Fitting a nanobody to an EthD domain

The site we are looking at, on an EthD domain-containing protein, poses a problem of mixed chemistry. Its strands and helices present greasy and aromatic side chains close to charged ones. A binder has to shield the first kind from water while leaving the second with either water or a polar partner.

Here is the target: MYKLIATWSAPPAAQLDEFERHYESVHAPAAAKVPHLRRIVLTRTADGLEGGRPGFHRVAEMLFDSPEALAESSRSDEWAAMRADAGEMVERFGVDLTVALGWETELPLGS

And here is the starting nanobody: EVQLVESGGGVVQPGGSLRLSCAASGFTFSRYIMSWVRQAPGKGPEWVSSIWPIGDIKLYADSVKGRFTISRDNSKNTLYLQMNSLRPEDTALYYCARDKLFGGKDGLEYSSQGTLVTVSS

The predicted pose of the binder on its target:
Amino acid sequence: MYKLIATWSAPPAAQLDEFERHYESVHAPAAAKVPHLRRIVLTRTADGLEGGRPGFHRVAEMLFDSPEALAESSRSDEWAAMRADAGEMVERFGVDLTVALGWETELPLGS
Amino acid sequence: EVQLVESGGGVVQPGGSLRLSCAASGFTFSRYIMSWVRQAPGKGPEWVSSIWPIGDIKLYADSVKGRFTISRDNSKNTLYLQMNSLRPEDTALYYCARDKLFGGKDGLEYSSQGTLVTVSS
């Protein structure tokens, strides 16, 4: 299956609560509406290991059957709405958004 | 600043071939999905083909599958569209586009000019 990974940097501390409310109530629901989406997984990072800071604050993983399915979805009105909201968040909260694409391989777990 | 300059359009007979080129500058070409989009007279833009950054994945609209081939040369910052078995329905202004899936309000970034392909008997 084919995946889009979106990573968000942390907003300024004073805007963190507002960022989280918007992400959960507006952006994530918009992302969940895009056609051909098989699964969406959202992560809010905790503290980094060994006293380090995490490299990102929020991660979204959007799973599609194929690159063709993702590309068709990306031409939809729902995708355009999600993209427009993402652009507004970057401007409003001063965050960085990085996107990667790739094939997902799931390893079976043994006993 | 992103610049995309298409070339290779012209007038050809049905069944003929053309090769379009797109010279890109102002961005790291090898990091982007690139696309061809066409606009026939009196119609809106129609997606034609896309190619992933390293060229491993190539996608085509059903109307052009088997006839058109997208390619790229990342060392020359150039996108190509080989068009074979051309039909009158392929008559359009052809644009290359940088595909931004996320970030800001812009999705596809087109050139201002395009290159005209006319298929007529």

All the structures and binding outcomes that follow are computed predictions, not measured results. Residues are numbered sequentially along each chain, with no antibody numbering scheme. Each variant is compared with the working design, meaning the best one so far.

At the start, Phe102 in the binder's CDR3 loop nestles among target Leu4, Ala6, Met82, Leu97 and Val99. Beside it, binder Leu101 makes a backbone hydrogen bond to target Trp79 and touches a target leucine that is also numbered 101. Around CDR2, binder Trp52 and Ile57 cover target Tyr2 and Pro67, while binder Leu59 meets target Glu68. In the framework, Trp47 lies against target Arg75.

We begin with Ile57 to Pro and Phe102 to Met, a pair that the calculation disfavors. Both originals make nonpolar contacts, and without them the binder has no reliable placement. Proline may strain CDR2, or flexible methionine may fill the hydrophobic patch less well than a ring, but we cannot separate the two effects.

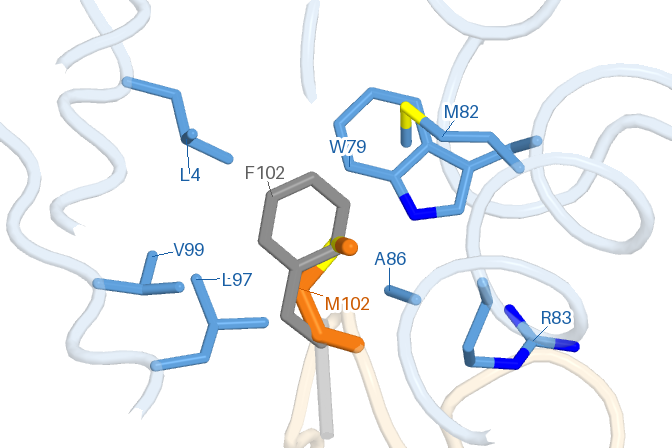
Phe102 to Met, with the old side chain gray, the new one orange and target residues, including Leu4, Met82 and Val99, blue. The close-ups each come from a single predicted structure, whose polar contacts are dashed; the text follows the consensus of the predictions, so the two can differ.

Next come Leu101 to Ile and Gly104 to Ser, both in CDR3, and predicted binding is weaker. The leucine bonds to target Trp79 and the glycine grazes target Arg83 and Gly87, while the variant's contacts are uncertain. Branching close to the backbone, or the loss of glycine's freedom, could reshape the loop.

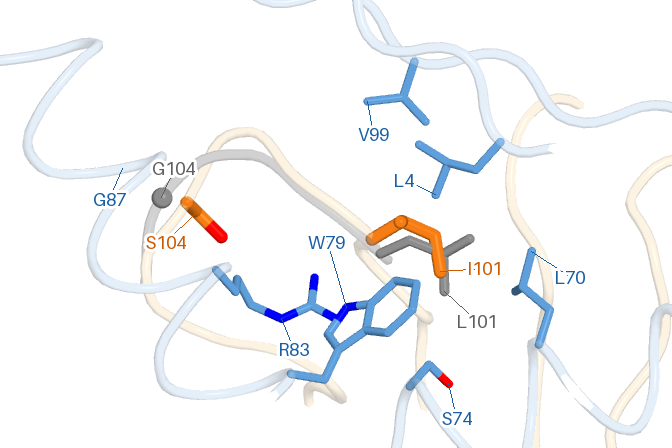
Leu101 to Ile and Gly104 to Ser, near target Trp79, Arg83 and Gly87.

Arg31 to Ser, in CDR1, is predicted to be beneficial. Neither side chain keeps hold of the target, so the effect seems indirect. Elsewhere, binder Lys65 gains a salt bridge to target Glu68, binder Leu101 settles against target Trp79, and binder Phe102 loses target Ala6. This variant becomes the working design.

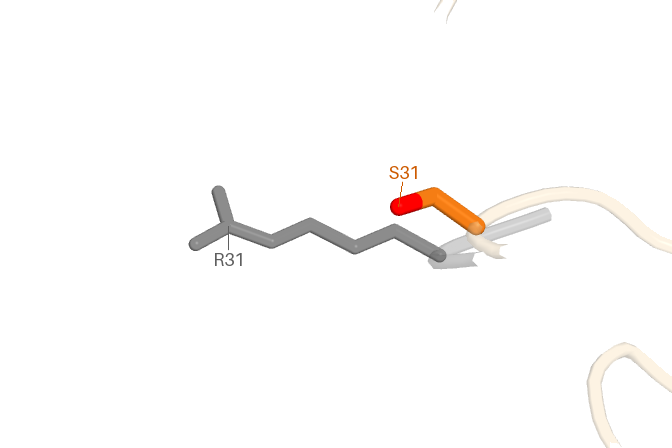
Arg31 to Ser, with no target residue near enough to draw.

With Lys105 to Trp, predicted binding is much weaker. This CDR3 lysine only brushes target Arg83, yet the variant yields no convincing complex. So faint a contact does not explain the loss, though a bulky ring may be hard to house where a flexible, charged chain fits.

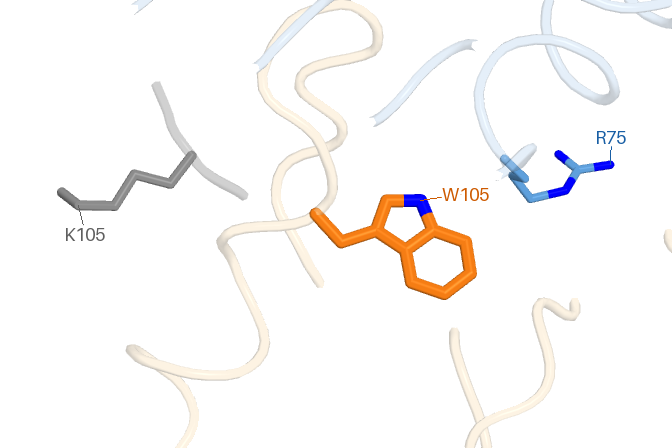
Lys105 to Trp, overlaid on the earlier design's pose, with target Arg75.

Trp52 to Phe is strongly disfavored by the calculation. The tryptophan hydrogen bonds to target Tyr2 and rests against it, as well as against target Pro67 and Leu101. Phenylalanine remains aromatic, but it is smaller and has no ring NH, which may be why the binding mode becomes uncertain.

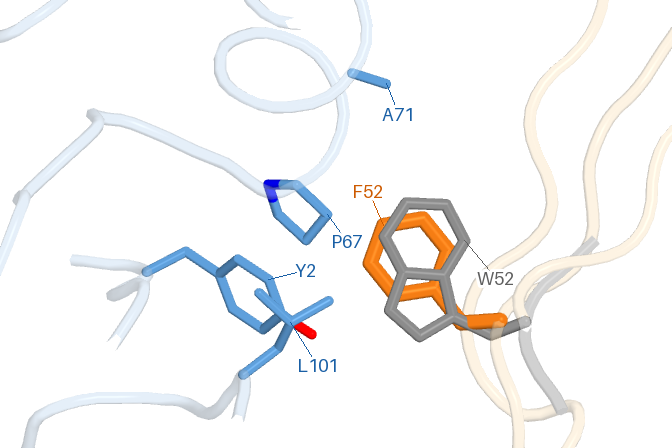
Trp52 to Phe, among target Tyr2, Pro67, Ala71 and Leu101.

Now take Ile33 to Met in CDR1 with Gly107 to Asn in CDR3. Together they are predicted to be very damaging. The original residues just reach target Leu101 and Arg83, respectively, and their replacements cannot be placed with confidence. There may be little room for longer side chains at these margins.

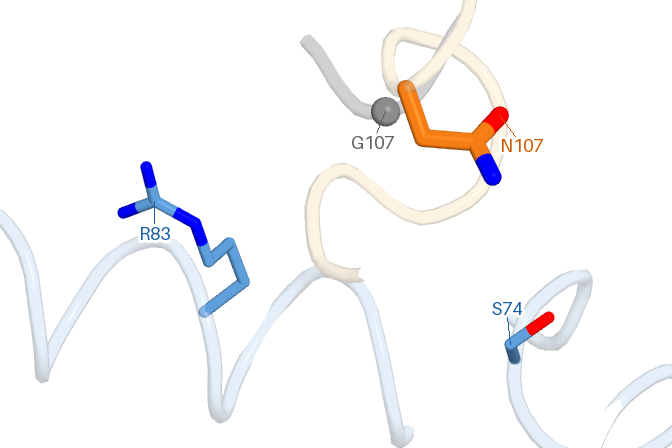
Gly107 to Asn, with target Ser74 and Arg83.

Pairing Ile57 to Leu with Gly107 to Leu makes predicted binding far weaker, and no dependable pose emerges. Moving the branch point at position 57 could spoil the fit against target Tyr2 and Pro67. Equally, a leucine in place of the glycine near target Arg83 could crowd CDR3.

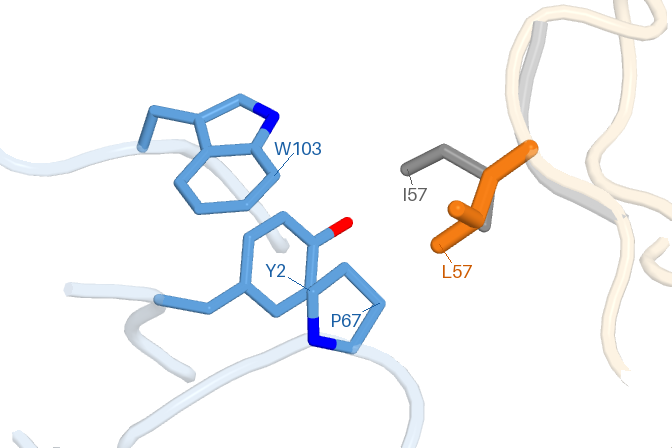
Ile57 to Leu, superposed on the earlier design's pose, with target Tyr2, Pro67 and Trp103.

What about Gly104 to Glu on its own? The calculation disfavors it. We might expect a carboxylate to pair with target Arg83, but the glutamate only skims that residue, just as the glycine does. The contacts offer no clear reason for the decline.

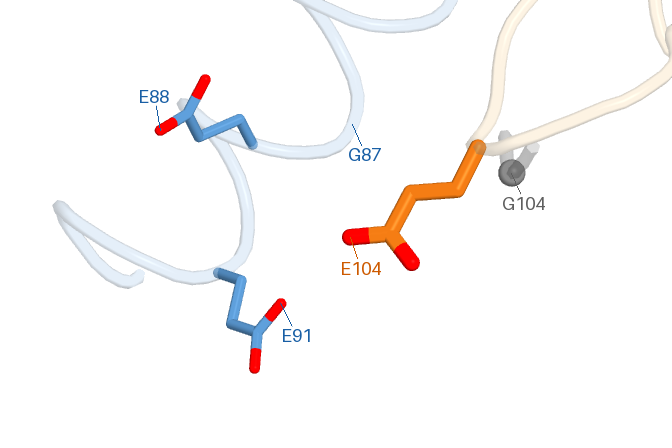
Gly104 to Glu, near target Gly87, Glu88 and Glu91.

Leu101 to Asp is predicted to be severely deleterious. Besides its backbone hydrogen bond, the binder's leucine has nonpolar contacts with target Trp79 and Leu101, and with aspartate the complex is poorly defined. The likely trouble is the cost of stripping water from a charge in greasy surroundings.

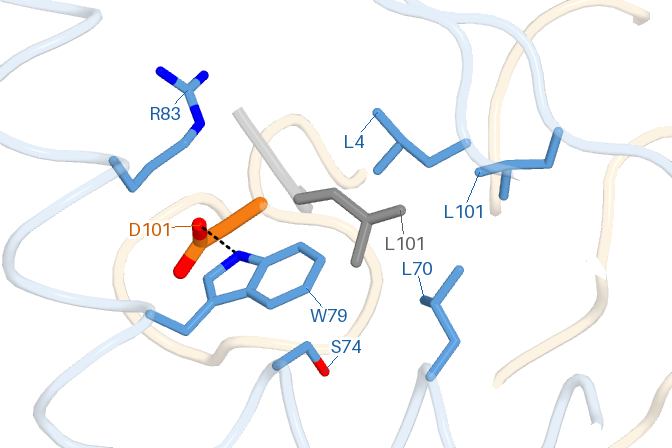
Binder Leu101 to Asp, with target Leu70, Ser74, Trp79 and Leu101.

The calculation is next given Leu101 to Glu with Phe102 to Leu, and it strongly disfavors them, finding no trustworthy arrangement. One mutation again brings charge to the position beside target Trp79. The other removes the ring that touches target Leu4, Met82, Ala86, Leu97 and Val99. Either could undermine the hydrophobic center of the interface.

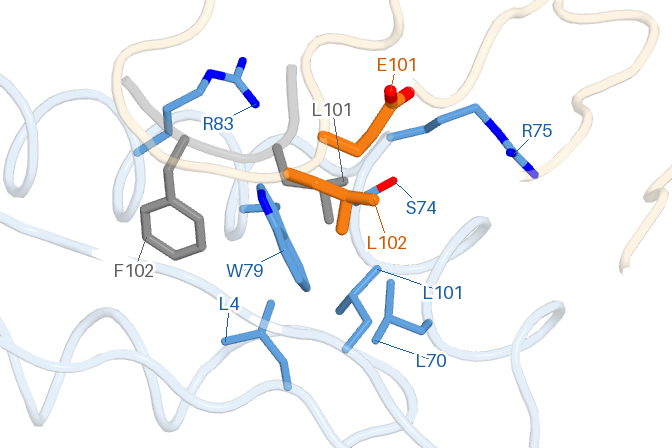
Leu101 to Glu and Phe102 to Leu, laid onto the earlier design's pose, with target Leu4, Leu70 and Trp79.

For Ile57 to Leu combined with Lys105 to Trp, predicted binding falls sharply. The isoleucine's contacts with target Tyr2 and Pro67, and the lysine's light touch on target Arg83, give way to an unresolved interface. The tryptophan mutation is predicted to be very damaging alone, so we learn little about leucine at position 57.

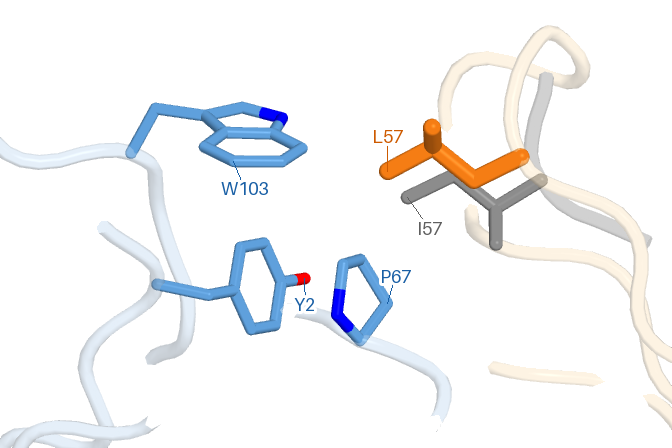
Ile57 to Leu, beside target Tyr2, Pro67 and Trp103.

Leu59 to Lys with Phe102 to Leu is predicted to be highly damaging. Binder Leu59 lies against target Glu68, so a lysine could in principle form a salt bridge, but there is no reliable structure to show one. Losing the ring at position 102 is a plausible cause, although that mutation is not isolated here.

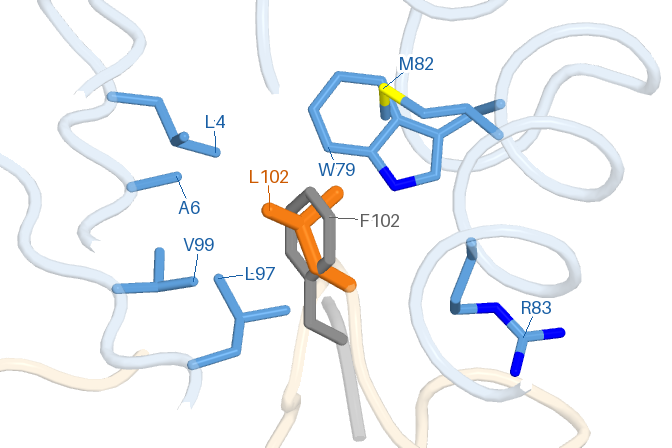
Phe102 to Leu, among target Leu4, Met82, Leu97 and Val99.

Then we have Leu101 to Phe with Gly107 to Pro, for which predicted binding is weaker. The new ring keeps contact with target Trp79 and Leu101 and adds target Leu70, and the proline leans on target Arg83. However, the backbone hydrogen bond to Trp79 is gone. Perhaps the added packing cannot repay that loss, or the proline stiffens the loop unhelpfully.

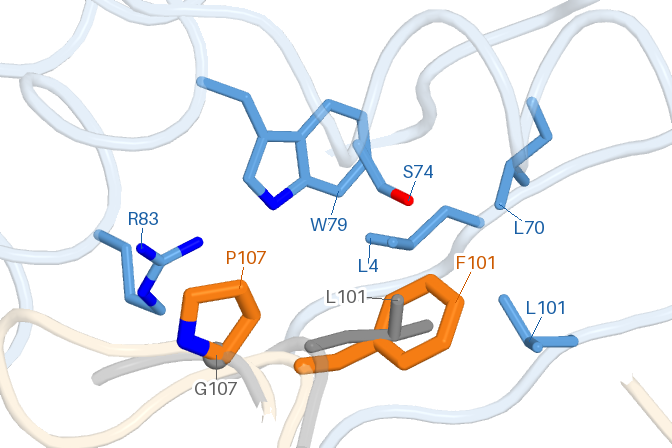
Leu101 to Phe and Gly107 to Pro, with target Leu70, Trp79 and Arg83.

Gly55 to Glu in CDR2, together with Glu109 to Asp in CDR3, is favored by the calculation. Where the glycine has no lasting contact, Glu55 hydrogen bonds to target Tyr2 and lies along it and target Pro67. A glutamate suits such a spot, offering an acceptor for a tyrosine hydroxyl and methylenes for the rings.

The neighbors rearrange too. Binder Trp52 gives up target Tyr2 and Pro67 for target Leu70 and Ala71, and binder Ile54 reaches target Leu101. Position 109 has no steady contact before or after, so Glu55 is the more visible explanation, though an unproven one. Both mutations enter the working design.

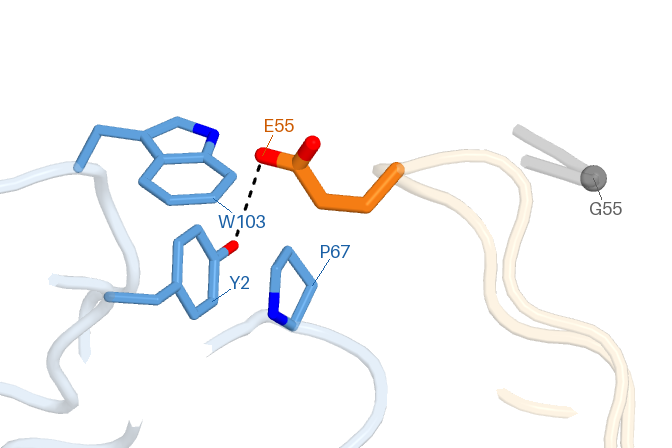
Gly55 to Glu, with the old binder laid onto the new pose, near target Tyr2, Pro67 and Trp103.

Leu108 to Phe is predicted to be about neutral. This CDR3 leucine has no regular partner on the target, and the ring only grazes target Arg75, apparently too lightly to matter. The working design keeps its leucine.

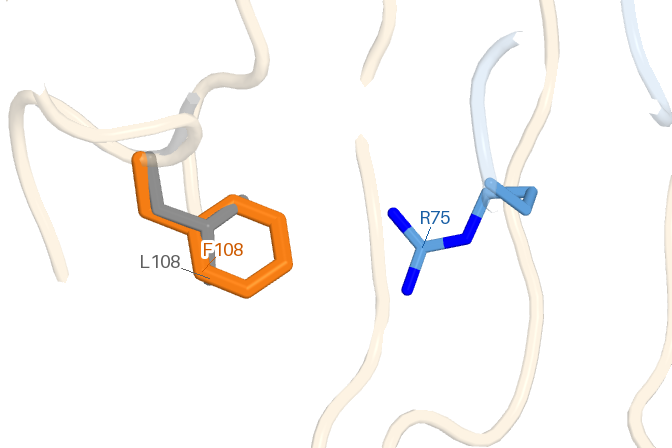
Leu108 to Phe, with target Arg75.

When Leu59 to Tyr comes with Phe102 to Trp, predicted binding is much weaker. Binder Leu59 now sits against target Ala71, Glu72 and Arg75, and binder Phe102 is surrounded by target Leu4, Trp79, Met82, Ala86, Leu97 and Val99. Both mutations add bulk where the fit may already be snug, which could explain why no clear pose is found.

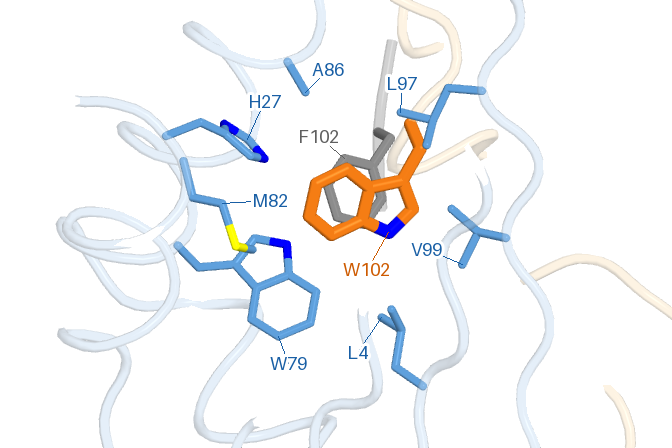
Phe102 to Trp, among target Leu4, His27, Trp79, Met82 and Val99.

Leu59 to Tyr with Gly104 to Arg is heavily disfavored by the calculation, and its geometry is uncertain. Tyrosine may crowd the target helix around Ala71, while arginine would bring a positive charge to a position bordering target Arg83. Both variants carrying Tyr59 fare badly, but each has a second suspect.

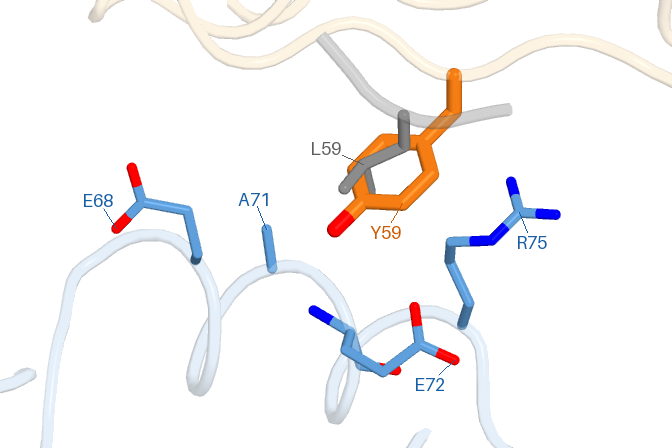
Leu59 to Tyr, with target Glu68, Ala71, Glu72 and Arg75.

Within CDR2, Trp52 to Leu and Ile54 to Trp are together predicted to be highly deleterious. Binder Trp52 spans target Leu70, Ala71 and Leu101, and binder Ile54 shares that last contact. With the large ring moved along the loop, the binder has no settled position, suggesting that the placement of hydrophobic bulk matters.

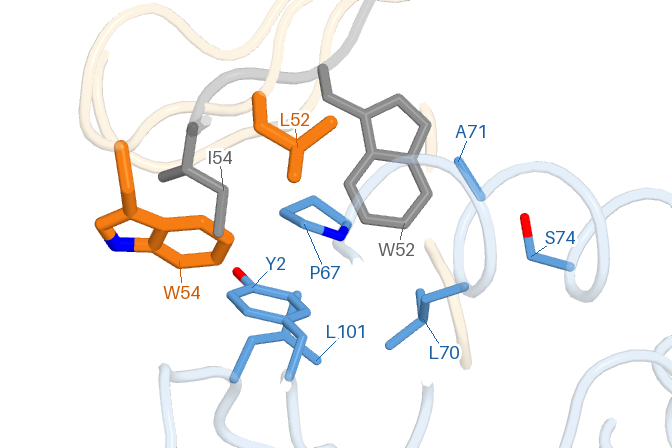
Trp52 to Leu and Ile54 to Trp, with target Tyr2, Leu70, Ala71 and Leu101.

Ile33 to Val with Gly104 to Glu is predicted to be advantageous. Position 33 has no persistent contact in either form, but position 104 goes from a glancing touch to a backbone hydrogen bond with target Arg83. Binder Lys105 gains a backbone hydrogen bond to the same arginine and closes on target Gly87. Meanwhile, binder Leu101 trades its packing against target Trp79 and Leu101 for target Ser74, and binder Phe102 loses target Met82.

Recall that Gly104 to Glu alone is disfavored in an earlier working design. The smaller valine may let CDR3 settle differently, or Glu55 and Asp109 may have changed the setting. We cannot tell which, and both new mutations are kept.

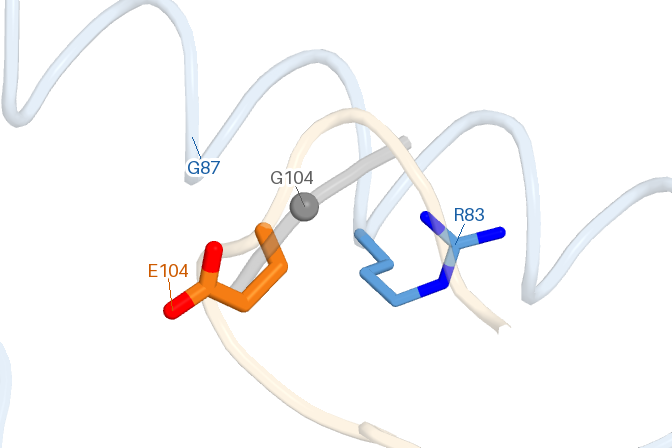
Gly104 to Glu, with target Arg83 and Gly87.

That variant is the best overall, with predicted binding far stronger than at the start and a confidently modelled interface. It carries Arg31 to Ser, Ile33 to Val, Gly55 to Glu, Gly104 to Glu and Glu109 to Asp.

Its sequence is: EVQLVESGGGVVQPGGSLRLSCAASGFTFSSYVMSWVRQAPGKGPEWVSSIWPIEDIKLYADSVKGRFTISRDNSKNTLYLQMNSLRPEDTALYYCARDKLFGEKDGLDYSSQGTLVTVSS

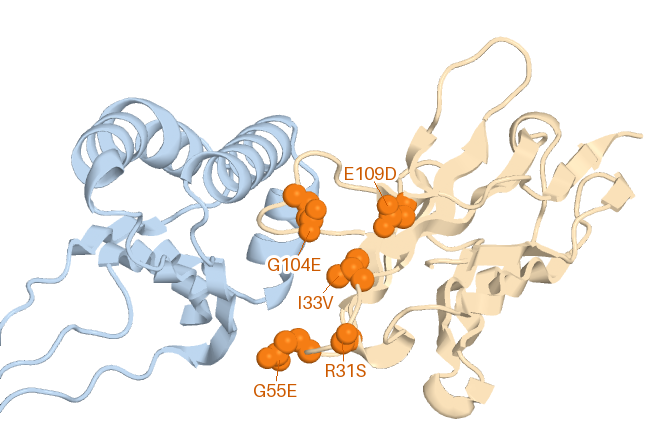
The whole final complex, with the target pale blue, the binder pale orange and the side chains that differ from the start as orange spheres.

So what does this target want? At the center, the predictions favor closely fitted hydrophobic side chains: phenylalanine at binder position 102, against target Leu4, Trp79 and Val99, and leucine at 101, with its backbone bonded to target Trp79. They favor tryptophan at 52, supported by aliphatic residues at 54, 57 and 59 and by Trp47, which together cover target Leu101 and the helix from Pro67 to Arg75.

At the rim, they favor polar partners. Binder Glu55 bonds to target Tyr2, binder positions 104 and 105 make backbone hydrogen bonds with target Arg83, and binder Lys105 forms salt bridges with target Glu88 and Glu91.

By these predictions, the clearest things to avoid are an acid at binder position 101, phenylalanine at 52 and tryptophan at 105. Replacing Phe102, Ile57, Leu59 or Gly107 also looks unpromising, though that evidence comes only from paired mutations. Glutamate at 104 is favored only in the company of other changes, so a mutation at the rim is worth judging afresh once the design around it has changed.